The target is a peptide ABC transporter substrate-binding protein from a Gammaproteobacteria bacterium.

Target sequence: MVVIKKSDWIKFKAVKKQALEKFCTNALAEFEATIHDESLSKHERYLKLYSSVQETDKKLGQIFNGLSRSRASWQMMMIRAEGLVEDEALEEMSEAFREQSTQIRWEDN

Starting nanobody, numbered sequentially along its chain: QVQLQESGGGLVQAGGSLRLSCAASGSAIKNGVMTWYRQAPGKQREWVATMFYNGRAKYASSVEGRFTLSRDNAKNTVYLQMNSLKPEDTAVYYCNLSRLGKSYWGQGTQVTVSS

This is the structural model for those sequences.
């Protein structure tokens, strides 16, 4: 459990709010692509859209649920992995927090 | 004020290639979702391709494998590389930027593919 500094916490809250909007913008674009997929029948598009919304909502909860200092670095790691934070916002964070929220690498071997 | 300008359209023979550009001012394109649409005479506007925040791209089935999106953040421009063009690709091509709940459109560029 990692305790975030107050200054980083204030900035993280702003980043999280913007990241949620970016996540939703991506999601709505994905849904639009499904709606216009002429390789699928209208019924197939409907079913695919339904499942896409459900999967997206699950992912949204995994990334954004909860607002606490103890979750901030883990949530920021996921936000960074999804490309949902601007470099300028990262540069305003302390080096310690940027390091704590760096993507954890998984060994394939 | 966000403004989008398409360019790169023109007349080309079937099998040929064109690269469309969508240059943005007033907002960084890396901070939005960029979508290309096209509209042929007498037809409804058709979704062509989308570039998401993370640079991933998705394409309409009619163009997949022939069209490629790319992004140049330094020039604030998205490109649509169109290869193996067919007469049915003839249309006015529009770009759209969606960012923070707002949607912005270019004026369109004409692509004409002769057989």

All structures and outcomes here are computed by a structure prediction model, not measured, and may not reflect real binding.

Does swapping the binder's Ile29 to Val and Ser98 to Ala leave the target more firmly bound in the model than the starting design does?

Prediction: Yes, more firmly. Position 29, in CDR1, has no steady target contact either way, and position 98, in CDR3, only grazes the target's Thr25 before and after. The contacts don't explain the gain, and neither swap can take sole credit. Both carry forward, making this candidate the current lead.

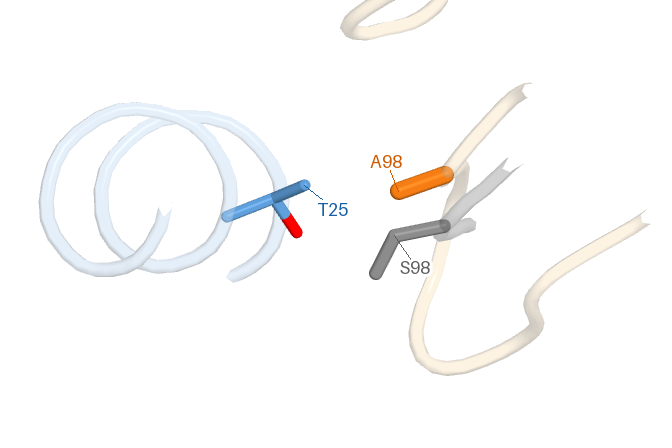
Ser98 to Ala beside the target's Thr25, with the old side chain gray, the new one orange and target residues blue. Only one of the repeated predictions is pictured each time, with dashes for its possible hydrogen bonds; the text counts only contacts that most of the models share.

Do Tyr53 to Leu and Gly101 to Gln together undermine the current lead's predicted binding?

Prediction: No, the candidate keeps pace. In CDR2, Leu53 retains tyrosine's packing against the target's Lys22 and Asn26 and its backbone hydrogen bond to Asn26, but loses Leu84. In CDR3, Gln101 rests against the target's Glu21, where glycine made a backbone hydrogen bond. The binder's Glu46 also stops sitting close to the target's like-charged Glu38. These effects may offset one another. Only improvements carry forward, so both swaps are dropped.

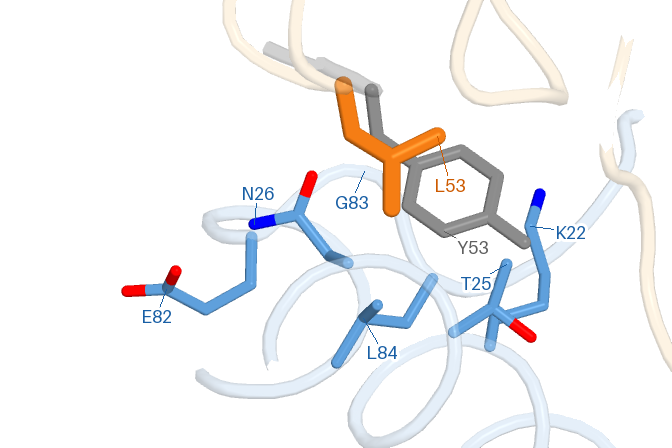
Tyr53 to Leu near the target's Lys22, Asn26 and Leu84.

Is Gly101 to Leu likely to hurt the modelled interaction?

Prediction: Yes, it likely hurts. Glycine's backbone hydrogen-bonds to the target's Glu21, while the leucine candidate cannot be placed with confidence. A branched, greasy side chain may be a poor neighbor for that acid.

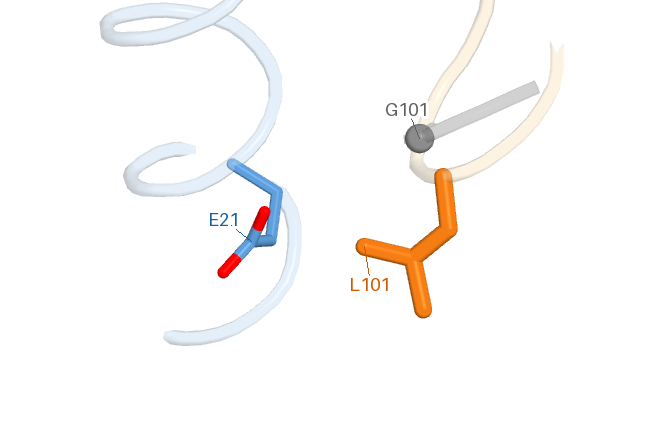
Gly101 to Leu beside the target's Glu21.

In the model, does Gly101 to Arg tighten or loosen the complex?

Prediction: It loosens it. Arginine could in principle pair with the target's Glu21, yet glycine's hydrogen bond gives way to an uncertain binding position. Glycine's flexibility may help here, though the earlier tie involving glutamine suggests it isn't indispensable.

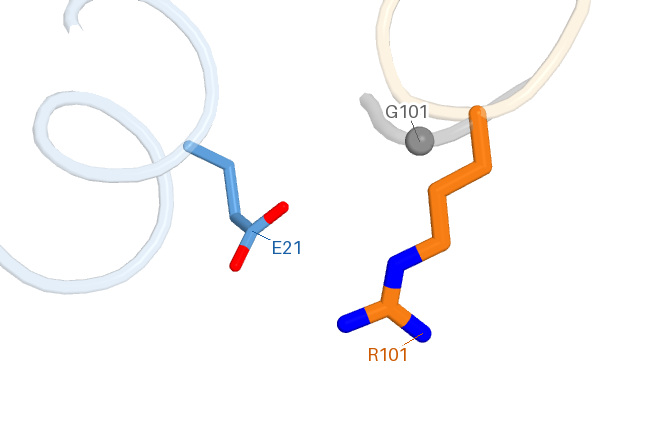
Gly101 to Arg beside the target's Glu21.

Does Tyr53 to Gln improve predicted binding?

Prediction: No, it binds far worse. Tyrosine lies against the target's Lys22, Asn26 and Leu84, and with glutamine the model finds no reliable arrangement. This patch seems to want a nonpolar surface, which an amide supplies poorly.

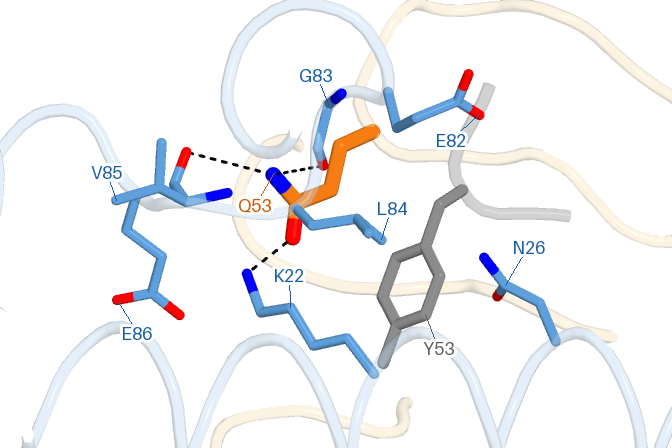
Tyr53 to Gln near the target's Lys22, Asn26 and Leu84.

Would a candidate with Phe52 to Lys and Tyr53 to Glu be expected to bind better or worse than the current lead?

Prediction: Far worse. Phe52 covers the target's Asn26, Ala29 and Glu30, next to Tyr53's patch. With both CDR2 rings replaced by charges, the docking becomes uncertain. Lost packing is a plausible cause, but the blame can't be divided between the swaps.

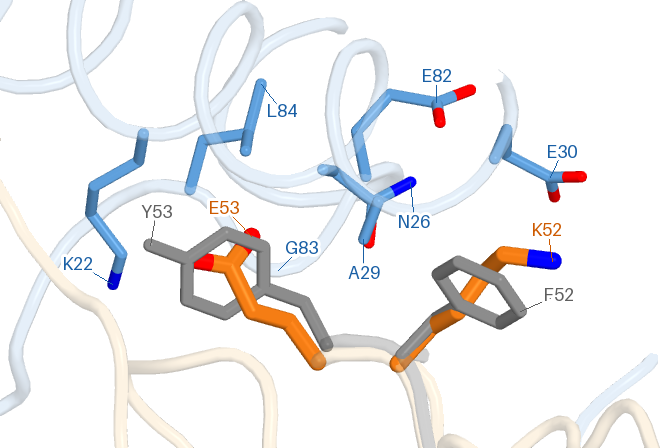
Phe52 to Lys and Tyr53 to Glu, laid onto the earlier design's pose, near the target's Lys22, Asn26, Ala29 and Glu30.

Does Tyr53 to Val give a firmer modelled hold on the target?

Prediction: No, a less firm one. Valine keeps the contacts with the target's Lys22 and Asn26, backbone hydrogen bond included, but misses Leu84. The repulsive pairing of binder Glu46 with target Glu38 also disappears. The Leu53 candidate showed the same changes and tied, albeit with a second swap, so valine may simply be too short.

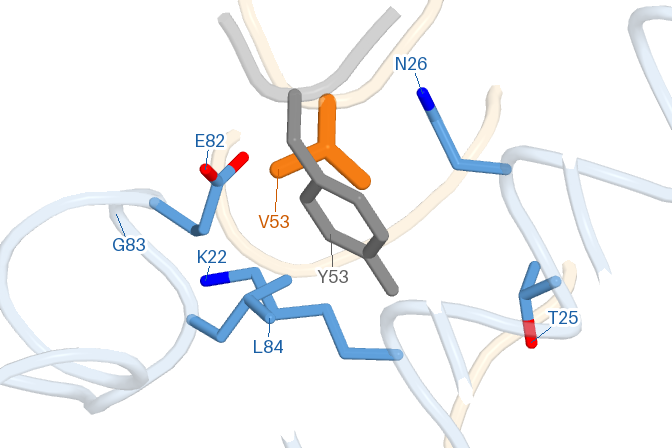
Tyr53 to Val near the target's Lys22, Asn26 and Leu84.

Does Tyr53 to Lys undermine the current lead's predicted grip?

Prediction: Yes, severely. The ring's contacts with the target's Lys22, Asn26 and Leu84 give way to no dependable placement. Lysine probably both packs less well and brings an unwelcome positive charge toward Lys22.

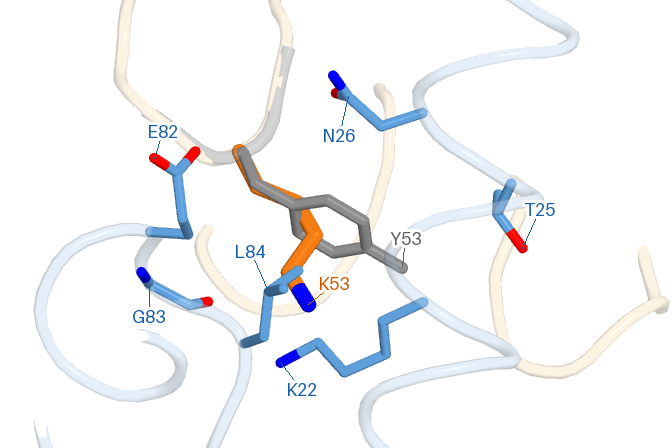
Tyr53 to Lys, laid onto the earlier design's pose, near the target's Lys22, Asn26 and Leu84.

Is Arg56 to Leu expected to hurt the interaction?

Prediction: Yes, it likely does. Arg56, in CDR2, forms a salt bridge with the target's Glu30. Leucine cannot make one, and the model is unsure where this candidate sits, suggesting that the charge pair helps anchor the loop.

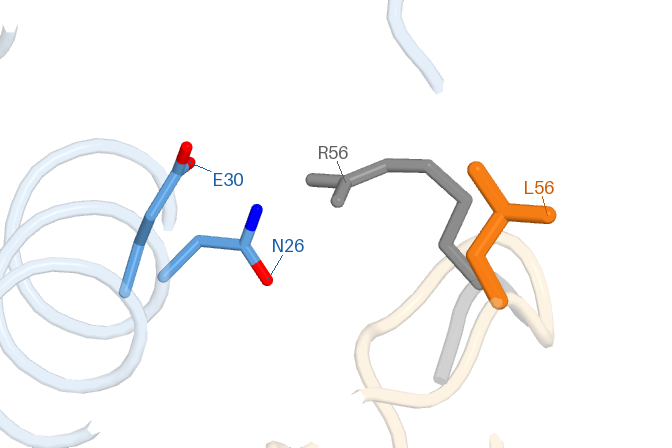
Arg56 to Leu near the target's Asn26 and Glu30.

Does Leu100 to Met tighten or loosen the computed complex?

Prediction: Neither; it holds about as well. At this CDR3 position, both similarly sized hydrophobic residues lean on the target's Gln18. The binder's Val33 loses its packing against the target's Asn26, and Tyr53 its backbone hydrogen bond to that residue, with no apparent net cost. Leucine stays.

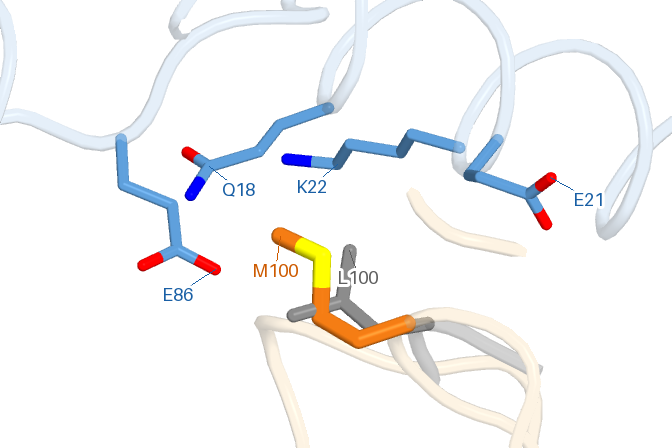
Leu100 to Met near the target's Gln18, Glu21 and Lys22.

Does Val33 to Gln make predicted binding stronger?

Prediction: No, much weaker. Val33, in CDR1, nestles against Thr25 and Asn26 on the target's helix, whereas glutamine leaves the complex poorly defined. A longer, polar side chain probably doesn't fit so close a contact.

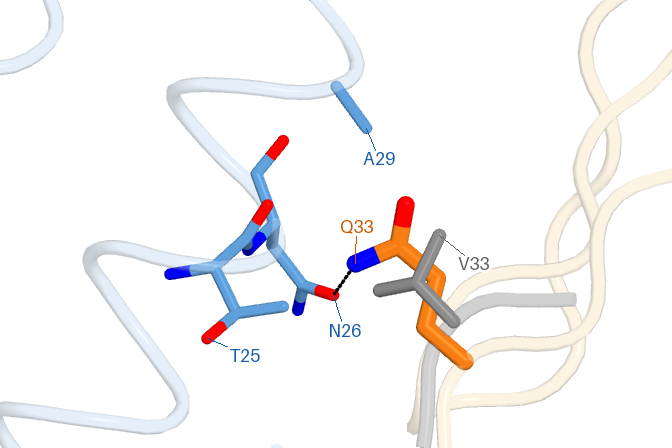
Val33 to Gln near the target's Thr25, Asn26 and Ala29.

Would Phe52 to Thr bind better or worse than the current lead in the model?

Prediction: Much worse. Phenylalanine spans the target's Asn26, Ala29 and Glu30, and the threonine candidate has no convincing binding position. With Tyr53 intact this time, the result points to a need for the broad nonpolar ring at 52 itself.

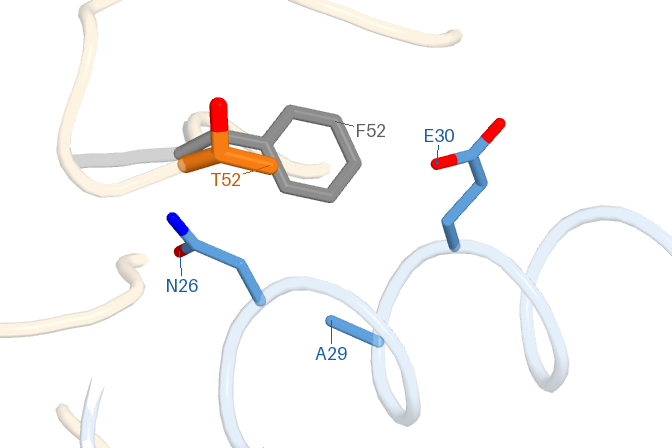
Phe52 to Thr near the target's Asn26, Ala29 and Glu30.

Does Arg99 to Asn leave the target more firmly bound in the prediction?

Prediction: Yes, more firmly. This CDR3 swap gives up a salt bridge with the target's Glu86, and asparagine only brushes Glu86 and Lys22. However, the binder's Leu100 gains packing against Lys22. Removing a long, positive side chain near that lysine may let the loop settle closer. Asn99 joins the current lead.

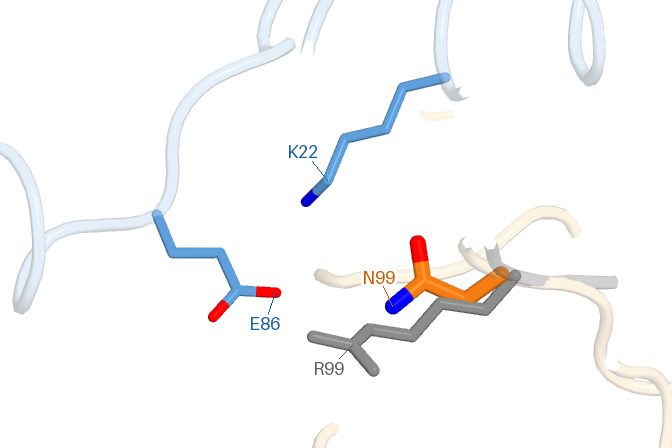
Arg99 to Asn between the target's Lys22 and Glu86.

Does Ala98 to His undermine the current lead's modelled binding?

Prediction: Yes, heavily. Alanine only skims the target's Thr25, while histidine presses against it. The added contact probably amounts to crowding, in a space that accommodates serine or alanine.

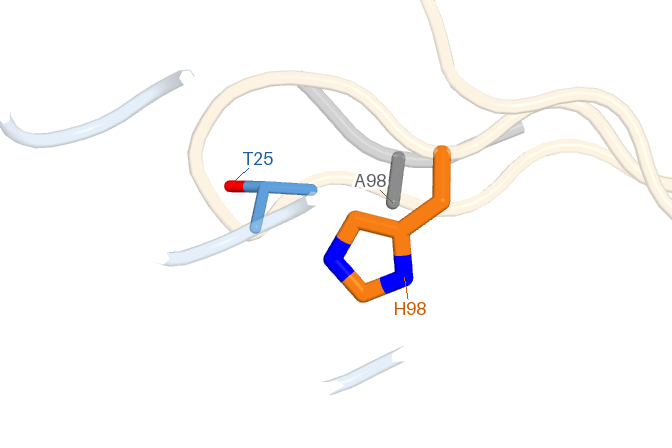
Ala98 to His beside the target's Thr25.

Are Tyr53 to His and Leu100 to Phe together predicted to hurt the interaction?

Prediction: Yes, a great deal. In the current lead, Tyr53 touches the target's Lys22, Thr25, Asn26 and Leu84, and Leu100 touches Glu21 and Lys22. The new candidate can't be docked reliably. Histidine may be too polar or phenylalanine too bulky, but the pairing doesn't tell us which.

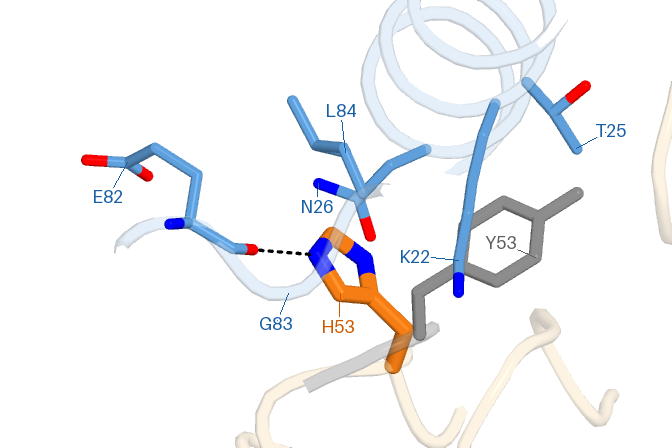
Tyr53 to His near the target's Lys22, Thr25, Asn26 and Leu84.

In the model, does Tyr53 to Trp tighten or loosen the complex?

Prediction: It loosens it sharply. Tyrosine fits among the target's Lys22, Thr25, Asn26 and Leu84, but tryptophan yields no trustworthy arrangement. Being aromatic is apparently not enough, and the double ring is probably too large.

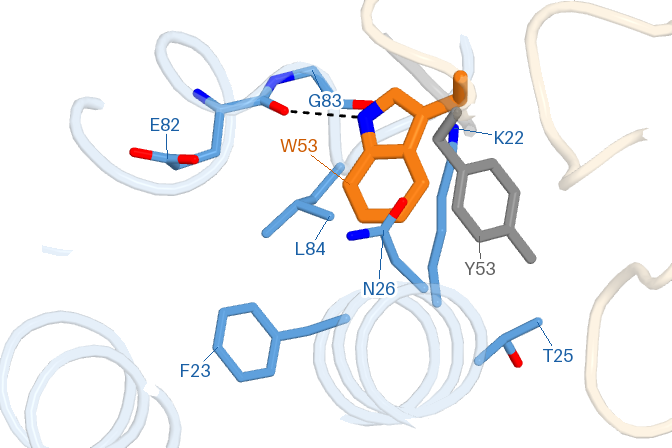
Tyr53 to Trp near the target's Lys22, Thr25, Asn26 and Leu84.

Does Asn54 to Arg raise predicted binding?

Prediction: No, it falls steeply. Asn54, in CDR2, rests against the target's Glu82. Arginine keeps that contact and adds hydrogen bonds to the backbone of Ala81 and Glu82, while the binder's Tyr53 also bonds to Glu82's backbone. But three binder–target contacts vanish: the Lys30–Asp87 salt bridge, Tyr53 against Thr25, and Leu100 against Lys22. The new bonds seem to pull the binder out of a better position.

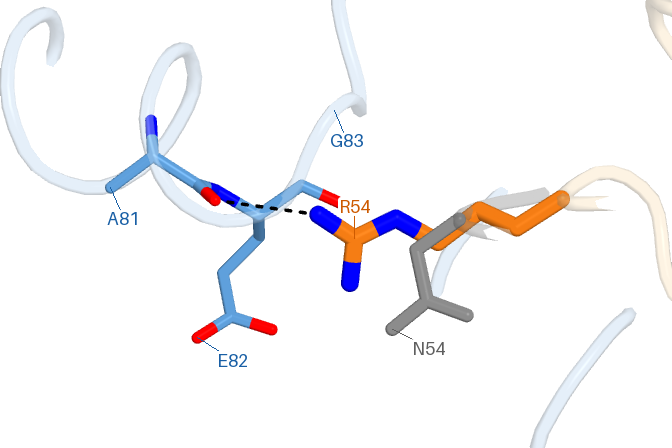
Asn54 to Arg near the target's Ala81, Glu82 and Gly83.

Would Tyr53 to Phe be expected to bind better or worse than the current lead?

Prediction: Neither; about the same. Phenylalanine preserves the packing against the target's Lys22, Thr25, Asn26 and Leu84, along with the backbone hydrogen bond to Asn26. The ring appears to do the work, with little help from the hydroxyl. Tyrosine stays.

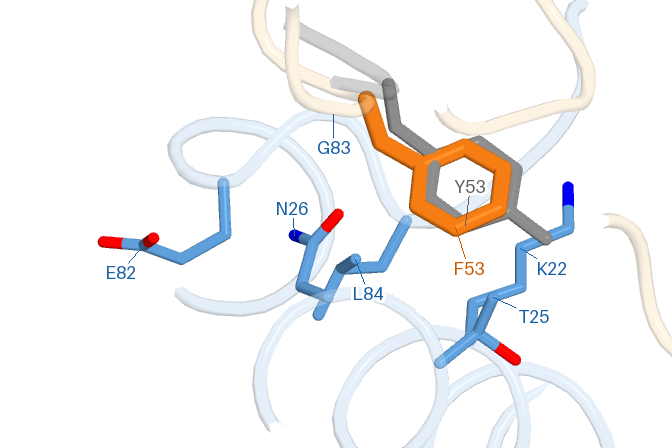
Tyr53 to Phe near the target's Lys22, Thr25, Asn26 and Leu84.

Does Leu100 to Pro give a firmer modelled hold on the target?

Prediction: Yes, far firmer. Proline sits against the target's Glu21 and Lys22 just as leucine does, so the contacts don't account for the gain. Its ring restricts the backbone and may hold CDR3 in a shape suited to binding. This candidate becomes the current lead.

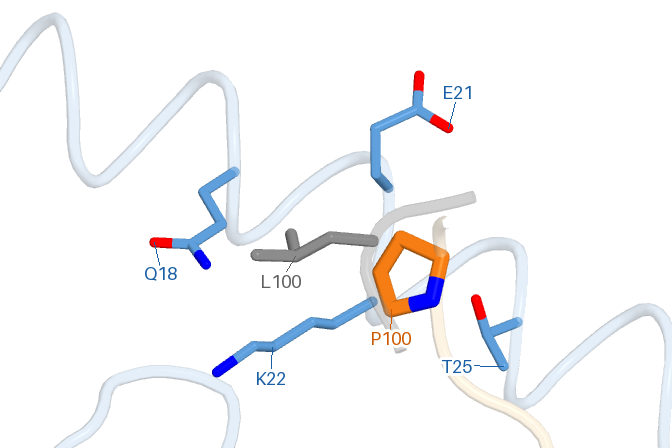
Leu100 to Pro near the target's Gln18, Glu21, Lys22 and Thr25.

The best design overall carries Ile29 to Val, Ser98 to Ala, Arg99 to Asn and Leu100 to Pro. It is predicted to bind far better than the starting nanobody, with a confidently modelled interface.

Final sequence: QVQLQESGGGLVQAGGSLRLSCAASGSAVKNGVMTWYRQAPGKQREWVATMFYNGRAKYASSVEGRFTLSRDNAKNTVYLQMNSLKPEDTAVYYCNLANPGKSYWGQGTQVTVSS

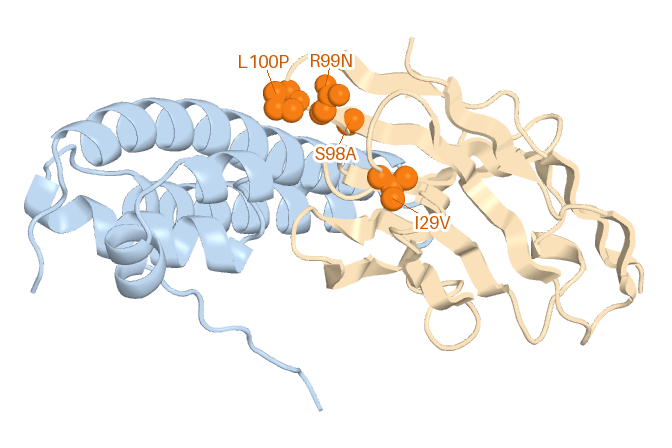
The final complex, with the target pale blue, the binder pale orange and the side chains that differ from the start as orange spheres.

The predictions favor a binder that packs closely along the target's helix from Glu21 to Glu30. That means a compact, nonpolar Val33 against Thr25, Asn26 and Ala29, a broad Phe52 over Asn26 and Glu30, and tyrosine or phenylalanine at 53, reaching from Lys22 to Leu84. In CDR3, they favor a small residue at 98, asparagine over arginine at 99, proline at 100 against the target's Glu21 and Lys22, and glycine over leucine or arginine at 101.

Around this core, the final model pairs the binder's Lys30 with the target's Asp87, Lys58 with Glu30, and framework Arg45 with Glu32, while framework Trp47 lies against the target's Ala33, His36 and Asp37. None of those positions is tested by a swap. Arg56 looks worth keeping, although its salt bridge is absent from the final model.

The predictions disfavor glutamine at 33, small polar or charged replacements for the rings at 52 and 53, valine or tryptophan at 53, and extra bulk at 54 or 98. On this target, a well-fitting shape appears to count for more than an additional hydrogen bond or charge pair.